The chemical problem at this site is a mixed surface. Greasy side chains such as Phe33, Leu37, Leu56, Ala65 and Phe69 lie close to charged ones of both signs: Arg31 and Arg38 on one side of the ledger, Glu32, Asp34, Asp58 and Glu73 on the other. A binder has to cover the first group without leaving the second unanswered. The target was an antibiotic biosynthesis monooxygenase from an unclassified Mycobacterium, and the binder was an antibody Fv, a VH and a VL domain, each numbered sequentially along its own chain.

Target: MPVTVMLELRLKPDAVQAARELMHRTLQDTREFDGNLRTEVLVDDDDEAHWLIYELWDTVEHDEAYRAFRAGEGKVTELPPLLAAPPVKTRYTASDI

Starting VH and VL: VH: QVQLVQSGAELKKPGSSVKVSCKASGYTSTLVWFNWVKQAPGQGLEWIGRIFLDDSRAHYNQDFKDKATLTVDKSTNTAYMELSSLRSEDTAVYYCARYENPEKEDWGQGTLVTVSS VL: DIQMTQSPSTLSASVGDRVTITCKASENTYGLLSWYQQKPGKAPKLLIYGASNLHTGVPSRFSGSGSGTDFTLTISSLQPDDFATYYCGQSVRVPATFGQGTKVEVK

Modelled complex:
Amino acid sequence: MPVTVMLELRLKPDAVQAARELMHRTLQDTREFDGNLRTEVLVDDDDEAHWLIYELWDTVEHDEAYRAFRAGEGKVTELPPLLAAPPVKTRYTASDI
Amino acid sequence: QVQLVQSGAELKKPGSSVKVSCKASGYTSTLVWFNWVKQAPGQGLEWIGRIFLDDSRAHYNQDFKDKATLTVDKSTNTAYMELSSLRSEDTAVYYCARYENPEKEDWGQGTLVTVSS
Amino acid sequence: DIQMTQSPSTLSASVGDRVTITCKASENTYGLLSWYQQKPGKAPKLLIYGASNLHTGVPSRFSGSGSGTDFTLTISSLQPDDFATYYCGQSVRVPATFGQGTKVEVK
């Protein structure tokens, strides 16, 4: 069953361009990771330093495998210095509403 | 009712190209990957690449990036693989495999491509 | 690239035997490992996904286990239909890769 993940990033104002370059490379790996069906970066119209990364994953297990990868060998050590706050990850399941 | 049917066998000369098709019928989702796999005579399975039907995003095994080109036609639910500059070592059965989710993975019957001088 | 190494390469067995095939990945697969059966002249058939989940229609005599890098396919009581070549495979990261195969043949 597909799941949606929203990863909220709040960047330091002077780090926006560095974050764009970093995430361009990083999200290529994300899109190649097993079970990633779609990954899009949504930039807040009122705040260029506020991003939502929309991810569609084939199953919960694929999302969890990807997070384990990023917690270990796939860690993006360049990202934390660019952030003004810790990332916020929320997982959703589509509703029939 | 659901079917994944590949185009027929091909006999080719070195230096030519071939385009193999893989038509899916009886399916409704476009959030699917078409994978392509090579199996040379008497050998194991070698992944060539995959292409996403919905947006044509493709991923390649680096060993095949100058050999294979993957395309899809969303309107006919058909994936294509073109092999260029054919050589004798390209002689193999080529499979397509349609992956929608872990419970829905289907394989085509295979297409034999023979390259002989 | 994640290399997949199967053992043994060939296995001779009789109907009724318990058959075990192992697969070792050079890197963590996060449990996202598949097993395939292939008979001569036929396409591979998915047996097991996610290391241990039986694909629809696969007989319960097949089972998979393992995690991380070390995986096992077991056939609890070999049947005549089970003489075939078996492959493990991962698509966790590009390129997807397969083991070299294990041929299970009549003793």

Structures and binding effects alike were computed with a structure prediction model; nothing was measured. Each variant was compared with the parent sequence, meaning the best design so far, and replaced it only if its predicted binding was better.

In the starting model, VH lay over Leu37, Arg38 and Asp58, with Arg50, Phe52, Asp54 and Arg57 from CDR-H2 and Tyr99 from CDR-H3. VL covered Phe33, Asp34, Ala65 and Phe69, mainly through Tyr30, Leu32, Val92 and Arg93.

The first variant carried two VH mutations, leucine 31 to glycine in CDR-H1 and arginine 57 to isoleucine in CDR-H2, and its predicted binding was strongly reduced. In the parent sequence, Leu31 only grazed the target's Leu56, while the side chain of Arg57 hydrogen-bonded to the backbone of Leu37. The variant's pose was too uncertain to read new contacts. Isoleucine cannot form that side-chain hydrogen bond, which may be part of the loss, though the two mutations were not separated.

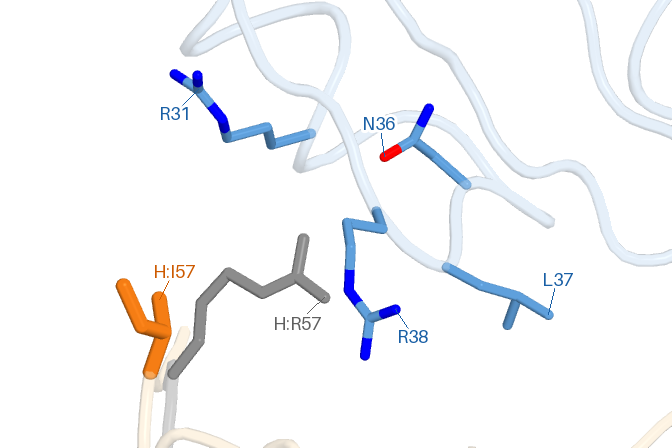
VH arginine 57 to isoleucine, laid onto the earlier design's pose, with the old side chain in gray, the new one in orange and the target's Arg31, Asn36, Leu37 and Arg38 in blue. Each close-up shows one of several predicted models, with close polar atoms joined by dashes; the discussion ignores those that don't recur across predictions.

Next, VH aspartate 54 to serine was combined with VL tyrosine 30 to asparagine; the pair was predicted to weaken binding greatly. Asp54 had formed a salt bridge with the target's Arg38. Tyr30, in CDR-L1, had packed on Ala65, Ala68 and Phe69 and hydrogen-bonded to Glu73. No dependable contacts could be assigned to the replacements. A likely factor is that serine has no charge and asparagine no aromatic ring, but the shares of the two are unknown.

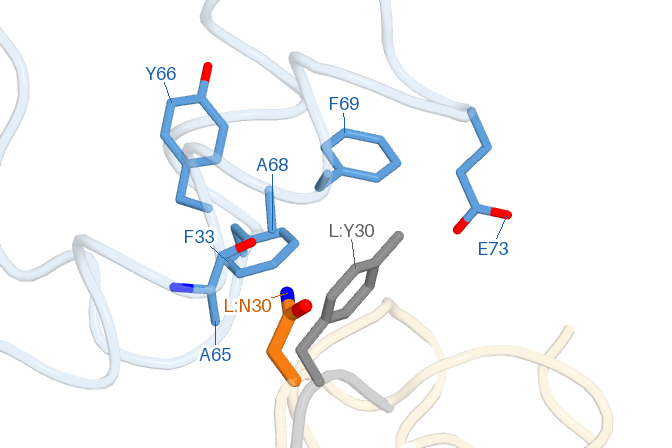
VL tyrosine 30 to asparagine, laid onto the earlier design's pose, near the target's Phe33, Ala65, Phe69 and Glu73.

Serine at VH 54 came back in another variant, this time with VH tyrosine 99 to leucine in CDR-H3, and predicted binding was reduced. The parent sequence had the Asp54 salt bridge to Arg38 and a hydrogen bond from Tyr99 to the target's Asp58. The new side chains were not placed reliably. Leucine offers Asp58 neither a charge nor a hydrogen bond, so a polar contact was probably missed there, alongside the lost charge at 54.

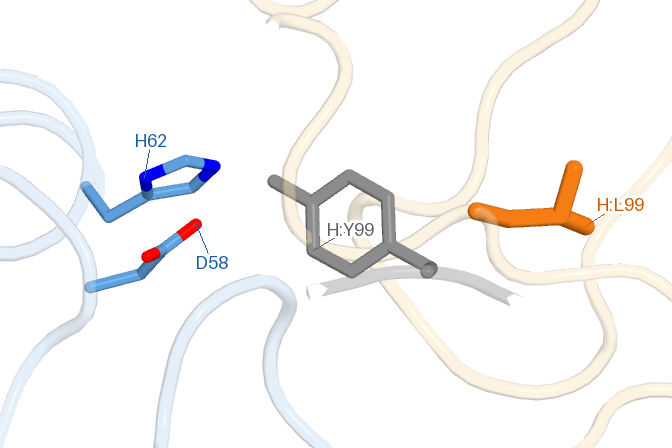
VH tyrosine 99 to leucine, laid onto the earlier design's pose, near the target's Asp58 and His62.

A single VL mutation followed, leucine 32 to lysine in CDR-L1, and the modelled interaction became weaker. Leu32 had packed on the target's Asp34, His62 and Ala65. Lys32 stayed against Asp34 and formed a salt bridge with it, but no longer packed on His62 or Ala65. Elsewhere the model lost the Asp54 salt bridge and the hydrogen bonds of VH Tyr99 and VL Tyr30. One new charge pair apparently did not repay the lost contacts.

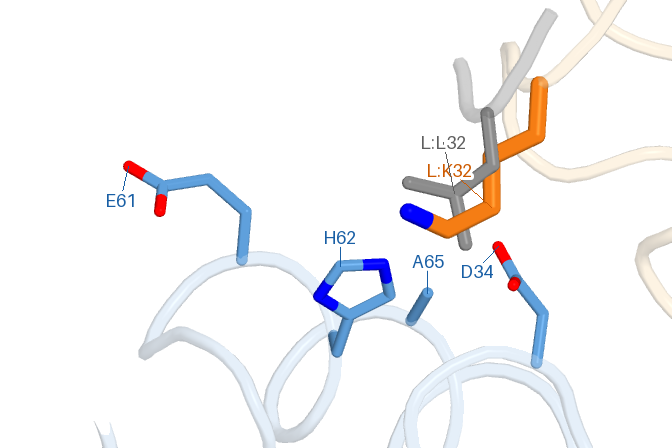
VL leucine 32 to lysine, near the target's Asp34, Glu61, His62 and Ala65.

Two mutations then came together, VH proline 102 to histidine in CDR-H3 and VL histidine 55 to phenylalanine in CDR-L2, and predicted binding was improved. Pro102 had packed on the target's Thr59; His102 made only glancing contact with Asp58 and Thr59. Residue 55 had no steady target contact before or after, and the Tyr99 hydrogen bond to Asp58 disappeared. The contacts therefore do not explain the gain, nor show which mutation brought it. Both were carried forward in the new parent sequence.

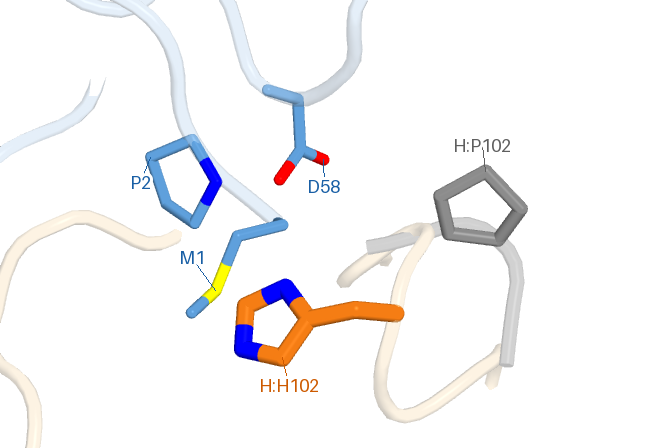
VH proline 102 to histidine, with the old binder laid onto the new pose, near the target's Met1, Pro2 and Asp58.

With VH leucine 31 changed to phenylalanine and nothing else altered, predicted binding was strongly reduced. Leu31 had lightly touched Leu37, Arg38 and Leu56. Phe31 packed properly on Leu56, and the backbone of His102 gained a hydrogen bond to Asp58, yet VH Phe52 lost its packing on Leu37. The larger ring may have cost more at its neighbor than it earned itself.

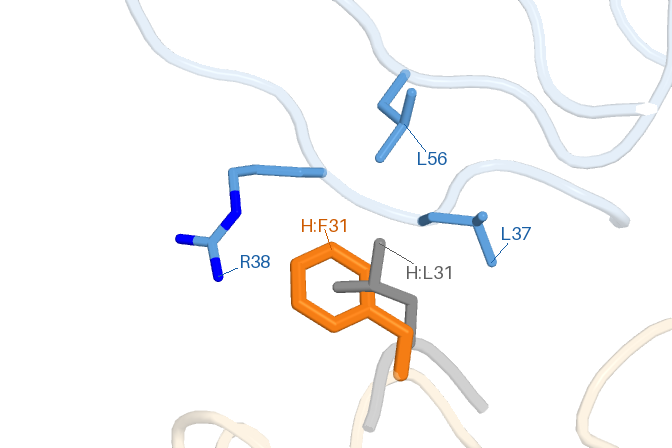
VH leucine 31 to phenylalanine, near the target's Leu37, Arg38 and Leu56.

VL valine 92 to tyrosine, a lone mutation in CDR-L3, was predicted to impair binding severely. Val92 had packed on the target's Phe33, and its backbone had hydrogen-bonded to the backbone of Asp34. Neither contact could be confirmed in the variant, whose pose was unsettled. Tyrosine is much larger than valine, and that extra bulk may not have been tolerated.

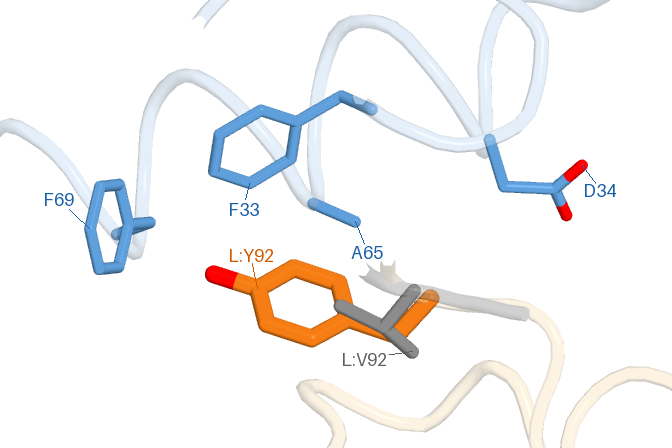
VL valine 92 to tyrosine, near the target's Phe33, Asp34, Ala65 and Phe69.

Two CDR-H2 arginines were replaced at once, VH arginine 50 by glycine and VH arginine 57 by tyrosine, and the modelled interaction became much weaker. Both arginine side chains had hydrogen-bonded to target backbone, Arg50 at Glu32 and Arg57 at Leu37. The variant gave no trustworthy replacement contacts. Glycine has no side chain with which to restore the first bond, a plausible part of the loss; the effect of tyrosine cannot be isolated.

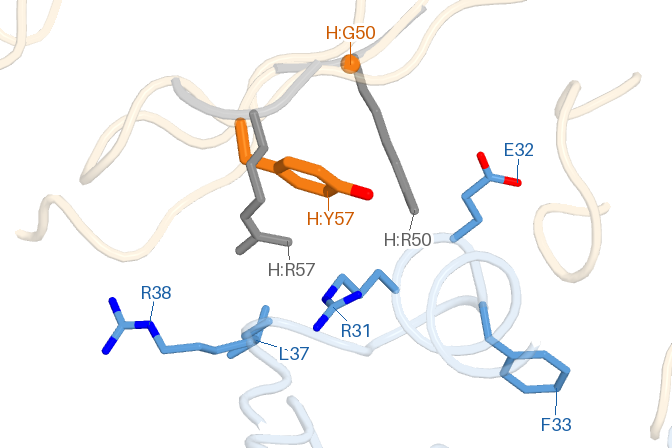
VH arginine 50 to glycine and arginine 57 to tyrosine, laid onto the earlier design's pose, near the target's Arg31, Glu32, Leu37 and Arg38.

The next variant joined VH leucine 31 to threonine with VH aspartate 54 to methionine, and predicted binding fell sharply. Thr31 lost even the light contacts of leucine, and Met54 merely brushed Arg38 where aspartate had formed a salt bridge. A regained hydrogen bond from Tyr99 to Asp58 did not rescue the variant. Neutral methionine cannot pair with arginine's charge, which probably contributed.

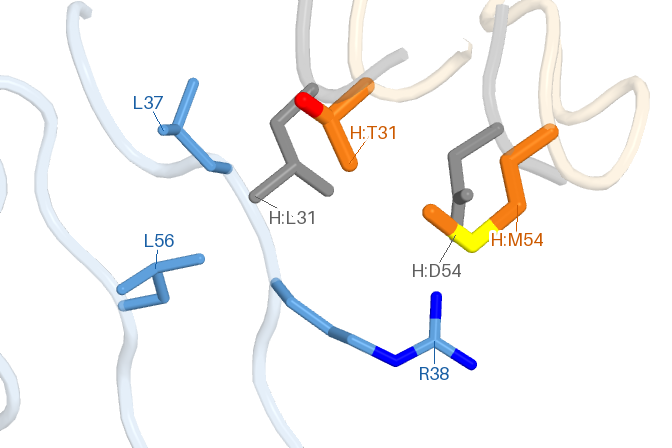
VH leucine 31 to threonine and aspartate 54 to methionine, near the target's Leu37, Arg38 and Leu56.

In VL, asparagine 28 to glycine and serine 91 to glycine were made together, and predicted binding was reduced. Asn28 had been only a marginal neighbor of Glu73, and Gly28 had no steady contact. Ser91 had hydrogen-bonded to Asp34, which Gly91 scarcely reached. Losing the serine side chain removed that bond, a reasonable though unisolated cause.

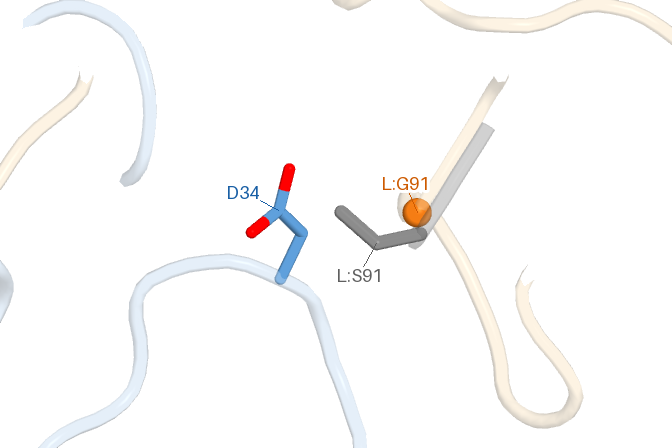
VL serine 91 to glycine, near the target's Asp34.

VH phenylalanine 52 to tyrosine was paired with VL tyrosine 30 to glycine, and the combination was predicted to weaken binding greatly. Phe52 had packed on Leu37; Tyr30 had packed on Ala65, Ala68, Phe69 and Glu73, with a hydrogen bond to Glu73. The pose of the variant was too vague to show what remained. Glycine brings no side chain to cover that helical patch, which may account for some of the damage.

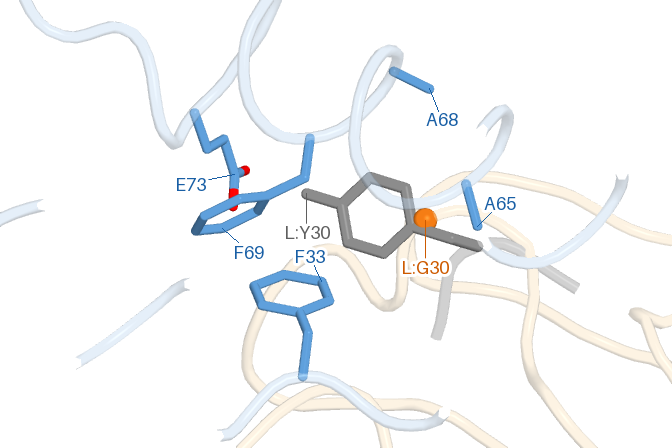
VL tyrosine 30 to glycine, near the target's Phe33, Ala65, Ala68, Phe69 and Glu73.

A larger aromatic was placed at the same VL position, tyrosine 30 to tryptophan, together with VL valine 94 to proline, and predicted binding was reduced. Trp30 still packed on Ala68, Phe69 and Glu73, but its contact with Ala65 and the hydrogen bond to Glu73 were gone. Pro94 packed on Glu32 as valine had. Leu32 gained packing on Phe33, while Arg93 lost its packing on Phe33 and Phe69. An aromatic ring alone seems not to have been enough at position 30, with the caveat that position 94 changed too.

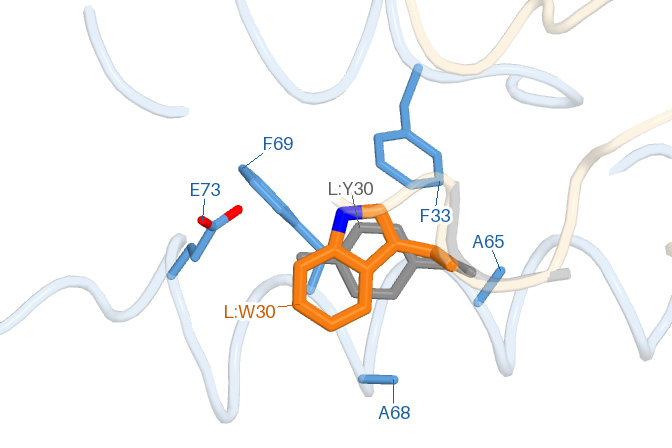
VL tyrosine 30 to tryptophan, near the target's Phe33, Ala65, Ala68, Phe69 and Glu73.

VH phenylalanine 52 to tyrosine was then made alone, and the modelled interaction became weaker. Tyr52 kept the packing on Leu37 and added a side-chain hydrogen bond to that residue's backbone. Tyr99 and the backbone of His102 also gained hydrogen bonds to Asp58. On contacts alone this variant looks richer than the parent sequence, so the contacts do not explain its loss.

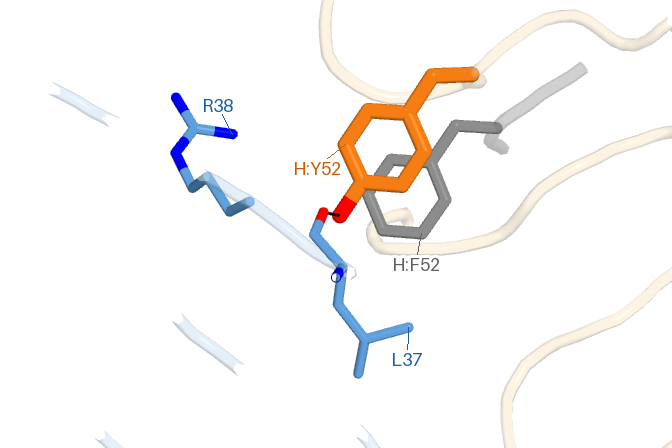
VH phenylalanine 52 to tyrosine, near the target's Leu37 and Arg38.

VH tyrosine 99 to arginine, again a single mutation, was predicted to strengthen binding. Tyr99 had no steady target contact in the parent sequence, whereas Arg99 formed a salt bridge with the target's Asp34. A positive charge plausibly suits this spot, which has Asp34 and Asp58 nearby. Arg99 joined the parent sequence.

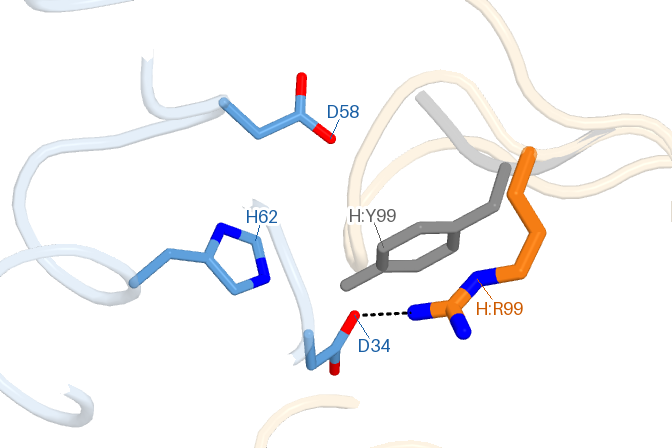
VH tyrosine 99 to arginine, near the target's Asp34, Asp58 and His62.

VH tryptophan 33 to leucine, in CDR-H1, was combined with VL tyrosine 30 to valine, and predicted binding was strongly reduced. Trp33 had made light contact with Asn36 and Leu37, and Tyr30 had its usual packing and its hydrogen bond to Glu73. The new contacts could not be resolved. Valine can neither hydrogen-bond through its side chain nor offer a ring, a likely but unseparated part of the loss.

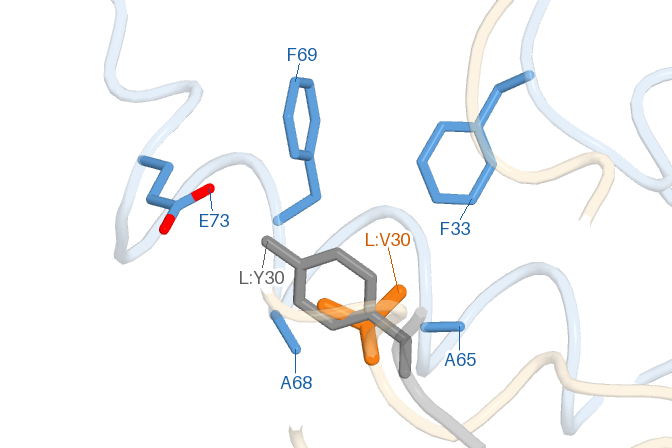
VL tyrosine 30 to valine, near the target's Phe33, Ala65, Ala68, Phe69 and Glu73.

VH aspartate 54 to glutamine and VL valine 94 to lysine were tried together, and predicted binding was reduced. Gln54 still hydrogen-bonded to Arg38, but the salt bridge was gone. Lys94 kept the packing on Glu32 and added a salt bridge to it, while VH Asn101 lost its packing on Asp58. Exchanging a charged partner for a neutral one at 54 may have cost more than the new pair at 94 returned.

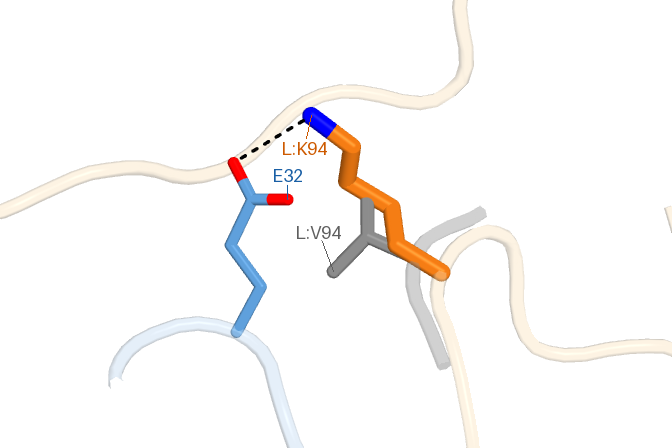
VL valine 94 to lysine, near the target's Glu32.

VH glutamate 105 to tyrosine, in CDR-H3, was joined with VL serine 91 to proline, and predicted binding was improved. Residue 105 had no steady target contact in either form. Pro91 packed on Asp34 in place of serine's hydrogen bond. Elsewhere, Trp33 gained a hydrogen bond to the backbone of Asn36, Arg50 one to the backbone of Arg31, and Arg99 a salt bridge with Asp58; packing by Asn101 on Asp58 and by His102 on His62 was lost. The added polar contacts may underlie the gain, but neither mutation can be credited alone. Both entered the parent sequence.

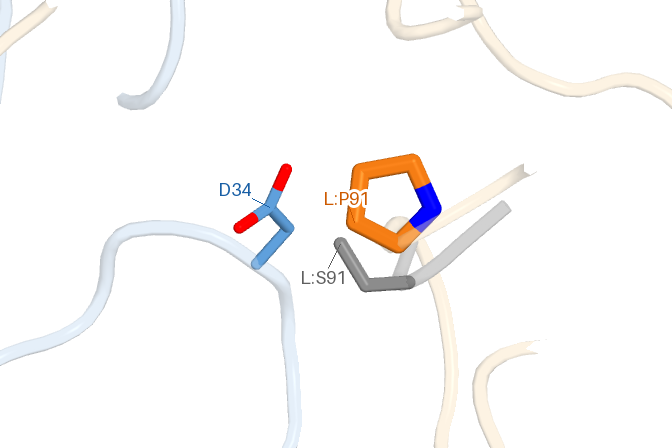
VL serine 91 to proline, near the target's Asp34.

VH leucine 31 to isoleucine and VH asparagine 101 to serine were made together, and the modelled interaction became weaker. Ile31 packed on Leu37, more firmly than leucine had. The backbone of Asn101 had hydrogen-bonded to Asp58, however, and Ser101 only skimmed it. Arg99 gained a hydrogen bond to His62, while Trp33 lost its bond to the backbone of Asn36. The lost hydrogen bonds may have outweighed the gains.

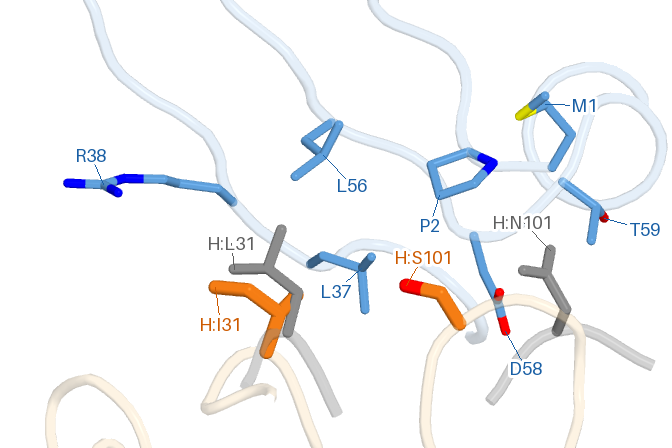
VH leucine 31 to isoleucine and asparagine 101 to serine, near the target's Leu37, Arg38, Leu56, Asp58 and Thr59.

The best design was therefore the parent sequence of that comparison, with VH Arg99, His102 and Tyr105 and VL Phe55 and Pro91. Its predicted binding was far better than that of the starting design.

Best VH and VL: VH: QVQLVQSGAELKKPGSSVKVSCKASGYTSTLVWFNWVKQAPGQGLEWIGRIFLDDSRAHYNQDFKDKATLTVDKSTNTAYMELSSLRSEDTAVYYCARRENHEKYDWGQGTLVTVSS VL: DIQMTQSPSTLSASVGDRVTITCKASENTYGLLSWYQQKPGKAPKLLIYGASNLFTGVPSRFSGSGSGTDFTLTISSLQPDDFATYYCGQPVRVPATFGQGTKVEVK

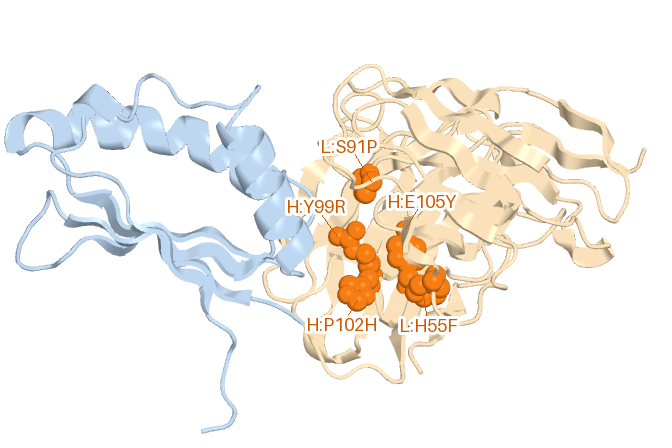
The whole final complex, with the target in pale blue, the binder in pale orange and the side chains that differ from the start as orange spheres.

What did this target want, as far as the predictions go? They favored an arginine at VH 99, facing Asp34 and Asp58; this is the clearest lesson, because the mutation was made alone. They favored keeping an acid at VH 54 opposite Arg38: serine, methionine and glutamine all accompanied losses, though always with a second mutation. Arginines at VH 50 and 57, which reach target backbone, also looked worth keeping, on similarly shared evidence.

On the greasy side, VL 30 called for tyrosine, which combines a ring for Ala65, Ala68 and Phe69 with a hydrogen bond to Glu73. Asparagine, glycine, valine and tryptophan all did worse, each in company. Single mutations support leucine at VL 32, a small valine at VL 92 and phenylalanine at VH 52, the last for reasons the contacts leave open. At VH 31, leucine was best left alone: phenylalanine failed by itself, and glycine, threonine and isoleucine failed in pairs. Proline at VL 91 and histidine at VH 102 came with gains, but each had a partner.

The predictions advise against removing charges that face an opposite charge, adding bulk at VL 92 or VH 31, and trading greasy packing for a single new salt bridge, as lysine did at VL 32. They also caution against counting contacts, since tyrosine at VH 52 added several and still lost. One question stayed open: VL Glu27 sat near the target's Glu73, like charge beside like, and was never changed.